# Antibody Fv mutations against the ATP synthase epsilon chain

The target is the ATP synthase epsilon chain from Bacillota: MAAVFQLDVLAASVPFFQGKCVSAVIPVTDGEYGVLAGHSNAVGAVCAGELRFETENGEHRRAAVAPGLFKIDGDRVLLLLDAAEWPEDIDVNRALRARREAEEELRQKRSMAEYQLAQGNLARALNRLRISGRM

The starting Fv, numbered sequentially along each chain, is: VH: QVQLVQSGAEVKKPGASVKVSCKASGYTFTQGLINWMRQAPGQGLEWMGWILPSWGSTTYADKFQGRVTFTLDTSISTAYMELSRLRSDDTAVYYCARWPAREPGGTLKDIWGQGTLVTVSS VL: DVVMTQSPLSLPVTLGQPASISCRSSQSLDESWGGRLLHWYLQKPGQSPQLLIYELSNRASGVPDRFSGSGSGTDFTLKISRVEAEDVGVYYCMQRLKLPLTFGQGTKLEIK

All structures and binding changes described here are computed predictions, not laboratory measurements.

## Heavy-chain Gly100 and Pro103, light-chain Gly32

With glycine in place of heavy-chain Pro100, proline in place of heavy-chain Glu103 and glycine in place of light-chain Ser32, predicted affinity increases. This mutant becomes the parent sequence.

Ser32 only grazes target Arg124 and Arg128, whereas Gly32 forms a backbone hydrogen bond to Arg128, perhaps through greater flexibility. Both heavy-chain positions remain marginal contacts, although removing Glu103 may ease repulsion from target Asp89. No mutation can be credited individually.

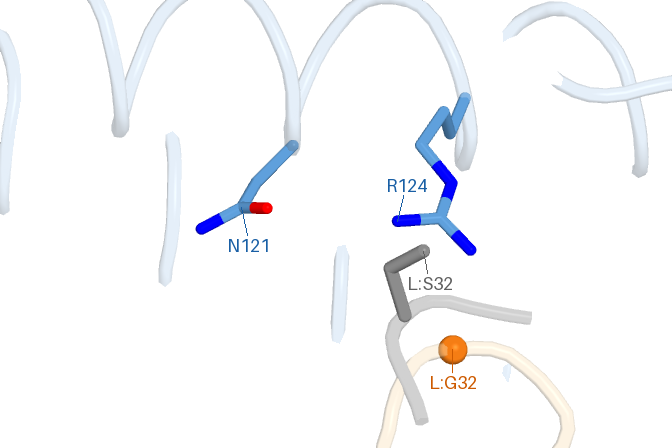
Glycine in place of light-chain Ser32 near target Asn121 and Arg124, with the old residue gray, the new orange and the target blue. Each close-up shows one of several predicted models, with close polar atoms joined by dashes; the discussion ignores those that don't recur across predictions.

## Heavy-chain Tyr30, Tyr55, Tyr102 and Tyr104

Tyrosine in place of heavy-chain Thr30, Trp55, Arg102 and Pro104 ranks far worse. The mutant cannot be placed reliably, so only the old contacts offer clues. Trp55 hydrogen-bonds to target Asp8 and lies against Lys71, Asp73 and Arg76 to Leu78, while Arg102 forms a salt bridge with target Asp89. Losing the indole or the charge could be costly.

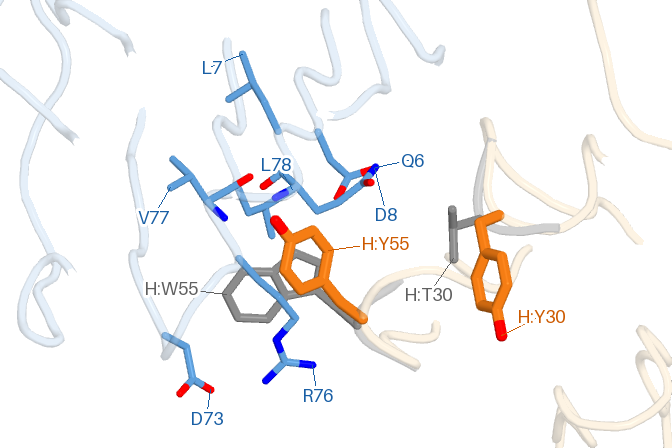
Tyrosine in place of heavy-chain Trp55 and Thr30, overlaid on the parent pose, with target Asp8, Arg76 and Leu78.

## Tryptophan in place of heavy-chain Pro104

Tryptophan in place of heavy-chain Pro104 reduces predicted binding. It retains proline's packing against target Arg61 and Trp86 and adds a hydrogen bond to Glu88, but heavy-chain Arg102 loses its backbone hydrogen bond to target Trp86. The loop shape that proline imposes may matter more than added contact.

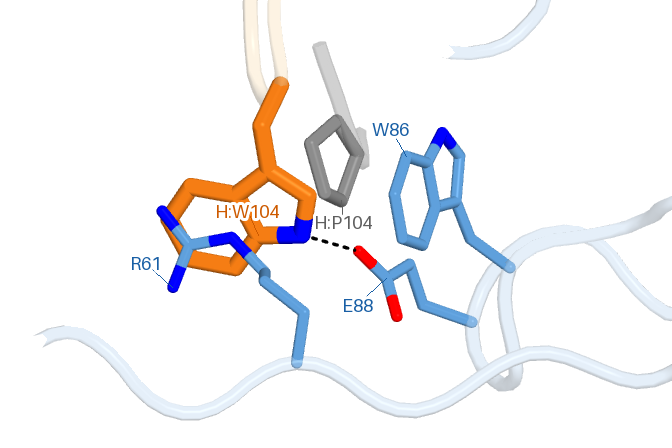
Tryptophan in place of heavy-chain Pro104, beside target Arg61, Trp86 and Glu88.

## Methionine in place of heavy-chain Ser54

The predicted effect of methionine in place of heavy-chain Ser54 is negative. Serine's hydrogen bond to target Asp8 gives way to packing against Gln6 and Asp8, while the backbone bond to target Arg76 persists. A hydroxyl probably suits the carboxylate better than a nonpolar chain does.

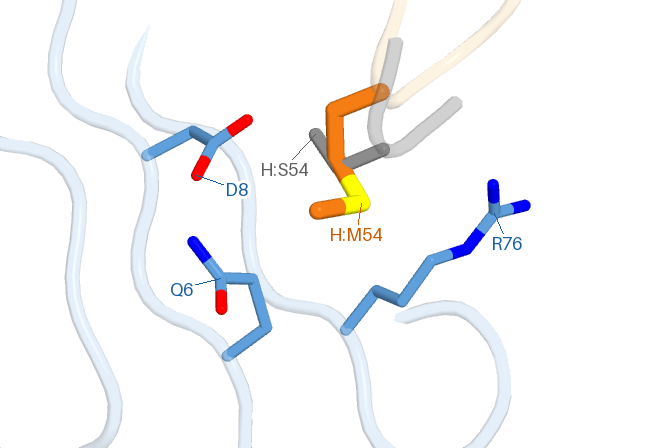
Methionine in place of heavy-chain Ser54, near target Gln6, Asp8 and Arg76.

## Heavy-chain Arg30, Thr54 and Ser55

A heavy-chain mutant with arginine in place of Thr30, threonine in place of Ser54 and serine in place of Trp55 is predicted to bind far worse. No dependable pose emerges. Serine is too small to cover the target surface beneath Trp55, a plausible cause, though the other mutations may contribute.

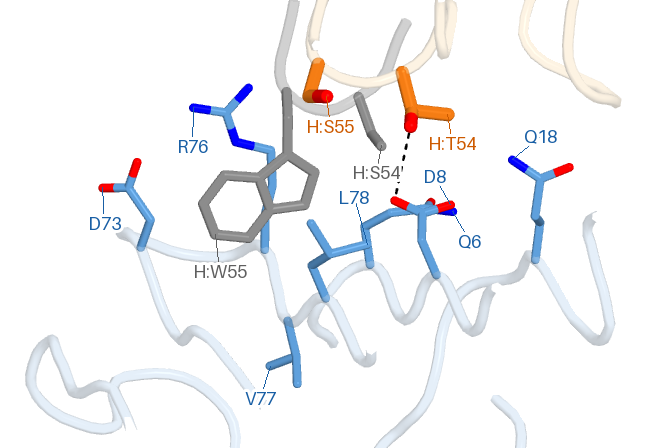
Serine in place of heavy-chain Trp55 and threonine in place of Ser54, with target Asp8, Asp73 and Arg76.

## Heavy-chain Glu31, Ser32 and Ser104, light-chain Gln34

With glutamate in place of heavy-chain Gln31, serine in place of heavy-chain Gly32 and Pro104, and glutamine in place of light-chain Gly34, predicted affinity decreases. The former glycine positions lose their backbone hydrogen bonds to target Gln18 and Arg94, respectively, possibly because side chains alter the loop geometry. Ser104 gains a hydrogen bond to target Glu88 but no longer rests against Arg61, and Glu31 remains peripheral.

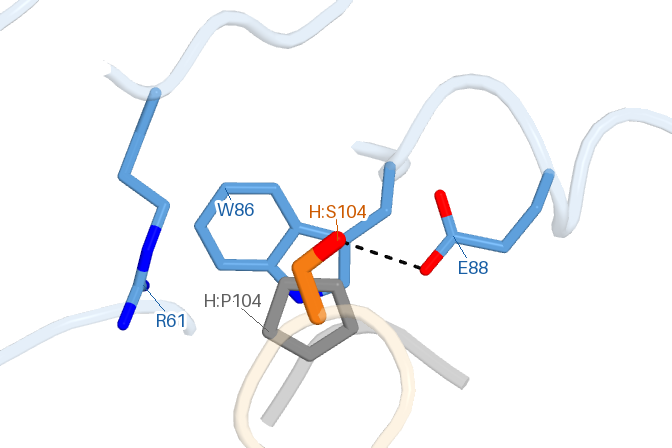
Serine in place of heavy-chain Pro104, beside target Arg61, Trp86 and Glu88.

## Glutamine in place of heavy-chain Thr30

Glutamine in place of heavy-chain Thr30 leaves predicted binding essentially unchanged, and the parent sequence is retained. A backbone hydrogen bond to target Gln18 fades to a glancing contact, suggesting that this bond contributes little.

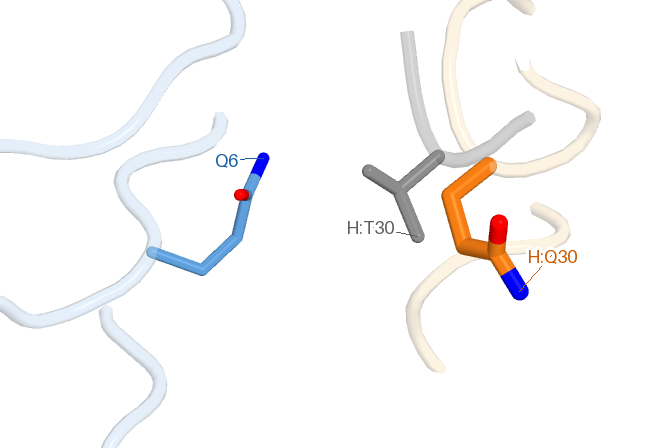
Glutamine in place of heavy-chain Thr30, near target Gln6.

## Heavy-chain Met101, His102, Met103 and Arg105

This heavy-chain mutant has methionine in place of Ala101 and Pro103, histidine in place of Arg102 and arginine in place of Gly105. It ranks far worse, and its pose is uncertain. In the parent sequence, Ala101 fits against target Pro15, Phe16 and Phe17. Methionine might crowd that site, and a mostly neutral histidine is unlikely to sustain the salt bridge to target Asp89.

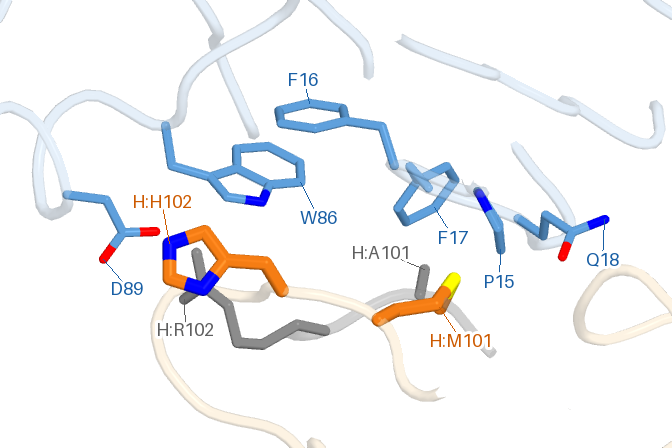
Methionine in place of heavy-chain Ala101 and histidine in place of Arg102, with target Pro15 to Gln18, Trp86 and Asp89.

## Light-chain Tyr36, Phe37, Phe38 and Lys97

The light-chain mutations here are tyrosine in place of Arg36, phenylalanine in place of Leu37 and Leu38, and lysine in place of Leu97. Predicted binding is improved, and all four enter the parent sequence.

Tyr36 gives up arginine's salt bridge to target Glu85, instead packing against Ala83 and Ala84 and hydrogen-bonding to the Ala84 backbone. Phe37 also reaches target Ala83, whereas leucine merely brushes Ala12. Aromatic rings plausibly suit this patch because alanines leave nonpolar surface and backbone accessible. Neither Phe38 nor Lys97 makes lasting target contact.

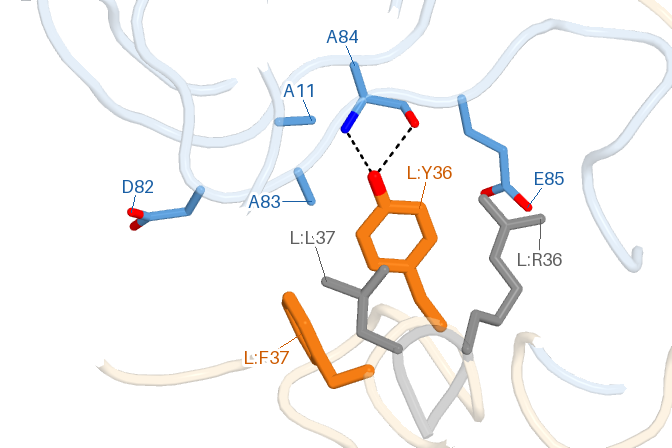
Tyrosine in place of light-chain Arg36 and phenylalanine in place of Leu37, with the old binder overlaid on the new pose near target Ala11 and Asp82 to Glu85.

## Heavy-chain Asn102, light-chain Gln31 and Asp55

With asparagine in place of heavy-chain Arg102, glutamine in place of light-chain Glu31 and aspartate in place of light-chain Glu55, predicted affinity decreases sharply. Asn102 keeps the backbone bond to target Trp86 but loses the salt bridge to Asp89, and Gln31 loses the bridge to target Arg124. Light-chain Tyr36 also loses its bond to target Ala84. These losses apparently outweigh any relief as Asp55 withdraws from the like-charged target Glu85.

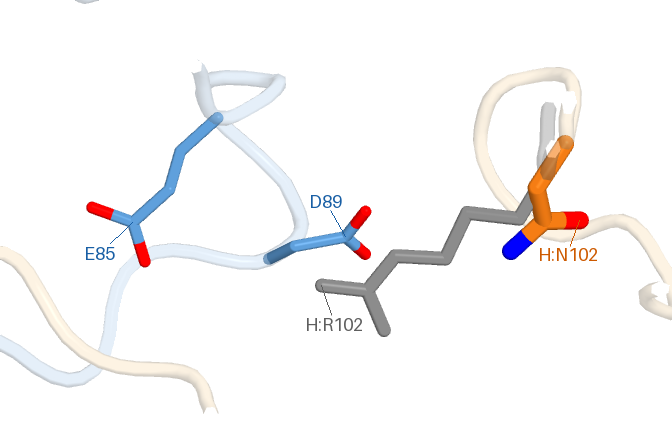
Asparagine in place of heavy-chain Arg102, near target Glu85 and Asp89.

## Leucine in place of heavy-chain Trp99

Leucine in place of heavy-chain Trp99 ranks worse. Tryptophan lies against target Ser13 and Val14, whereas leucine only skims Pro15. Heavy-chain Leu33 and Trp50 also lose packing against target Ser13 and Leu10, respectively, so the large ring may support its neighbours.

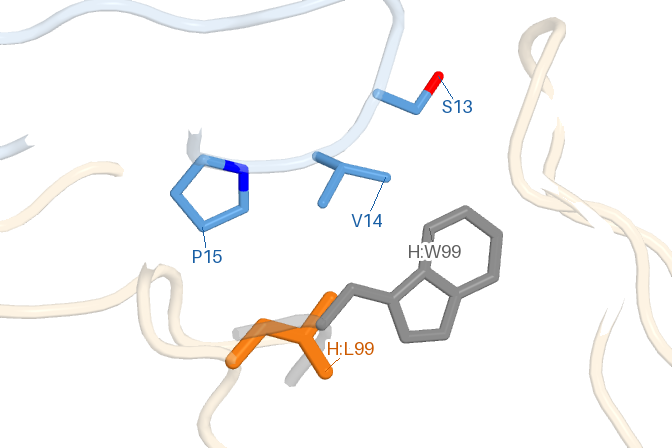
Leucine in place of heavy-chain Trp99, beside target Ser13, Val14 and Pro15.

## Heavy-chain Pro107, light-chain Arg36, Tyr37 and Leu38

Proline in place of heavy-chain Thr107 accompanies three light-chain mutations: arginine in place of Tyr36, tyrosine in place of Phe37 and leucine in place of Phe38. The predicted effect is negative. Arg36 regains its salt bridge to target Glu85 but sits near the positive Arg94 and abandons Ala83 and Ala84, probably a poor exchange. Tyr37 shifts from target Ala83 to Ala12 and hydrogen-bonds to the Asp82 backbone. The other two positions make no persistent contact.

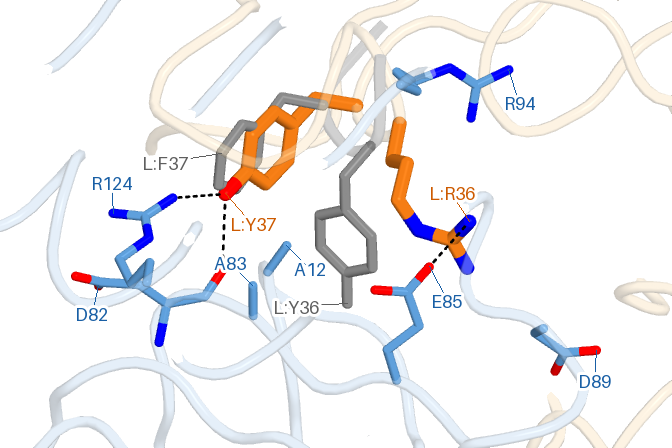
Arginine in place of light-chain Tyr36 and tyrosine in place of Phe37, with target Ala12, Asp82, Glu85 and Arg94.

## Light-chain Asp32, Phe33 and Arg36

A light-chain mutant with aspartate in place of Gly32, phenylalanine in place of Trp33 and arginine in place of Tyr36 is predicted to bind worse. Asp32 and Arg36 form salt bridges with target Arg124 and Glu85, respectively. However, the smaller Phe33 loses packing against target Ala64 to Ala66 and Arg124, and tyrosine's bond to target Ala84 disappears. The new charge pairs seem unable to compensate.

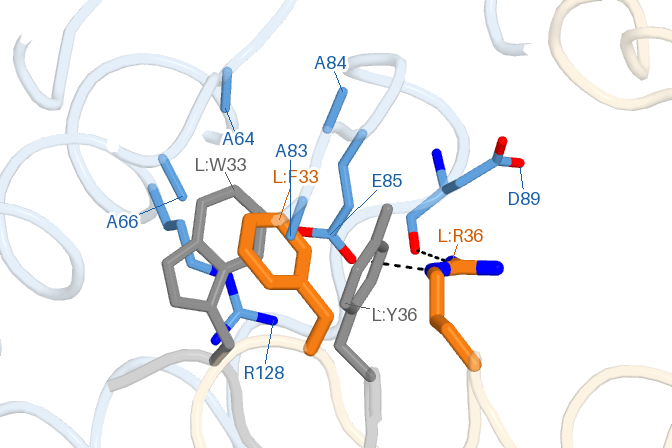
Phenylalanine in place of light-chain Trp33 and arginine in place of Tyr36, with target Ala64, Ala66, Ala83 to Glu85 and Arg128.

## Alanine in place of heavy-chain Ser57

Alanine in place of heavy-chain Ser57 ranks better and is carried forward. Neither residue consistently touches the target, so the contacts do not explain the gain.

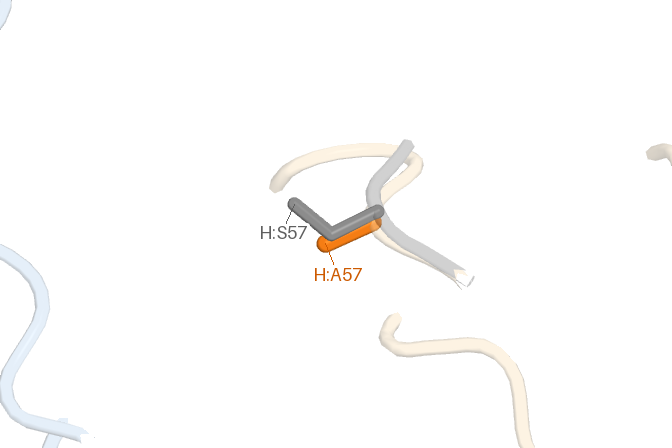
Alanine in place of heavy-chain Ser57, with no target residue close enough to draw.

## What the predictions favor

The Ala57 mutant is the best overall and ranks far better than the starting Fv: VH: QVQLVQSGAEVKKPGASVKVSCKASGYTFTQGLINWMRQAPGQGLEWMGWILPSWGATTYADKFQGRVTFTLDTSISTAYMELSRLRSDDTAVYYCARWGARPPGGTLKDIWGQGTLVTVSS VL: DVVMTQSPLSLPVTLGQPASISCRSSQSLDEGWGGYFFHWYLQKPGQSPQLLIYELSNRASGVPDRFSGSGSGTDFTLKISRVEAEDVGVYYCMQRKKLPLTFGQGTKLEIK

It carries heavy-chain Ala57, Gly100 and Pro103 with light-chain Gly32, Tyr36, Phe37, Phe38 and Lys97, and its interface is predicted with confidence.

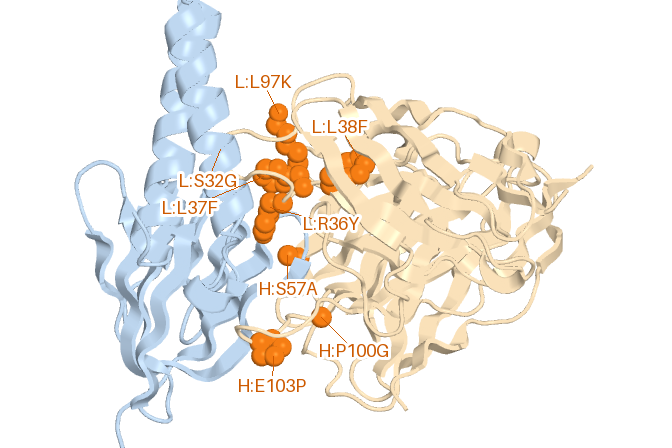
The final complex, with the target pale blue, the binder pale orange and side chains that differ from the start as orange spheres.

On the heavy-chain side, single mutants favor a small hydrogen-bond donor at 54 facing target Asp8, tryptophan at 99 against target Val14, proline at 104 against target Trp86, and alanine at 57. Combined mutants suggest, less directly, keeping Trp55 for broad packing and Arg102 for its charge opposite target Asp89.

On the light-chain side, where all evidence comes from combined mutations, the predictions favor Trp33, Tyr36 and Phe37 over the alanine-rich surface around target Ala83, with Glu31 and Gly32 beside target Arg124 and Arg128.

They disfavor shrinking the interface tryptophans, adding bulk within heavy-chain positions 101 to 105, removing the charge of heavy-chain Arg102, and trading aromatic packing at light-chain position 36 for a salt bridge.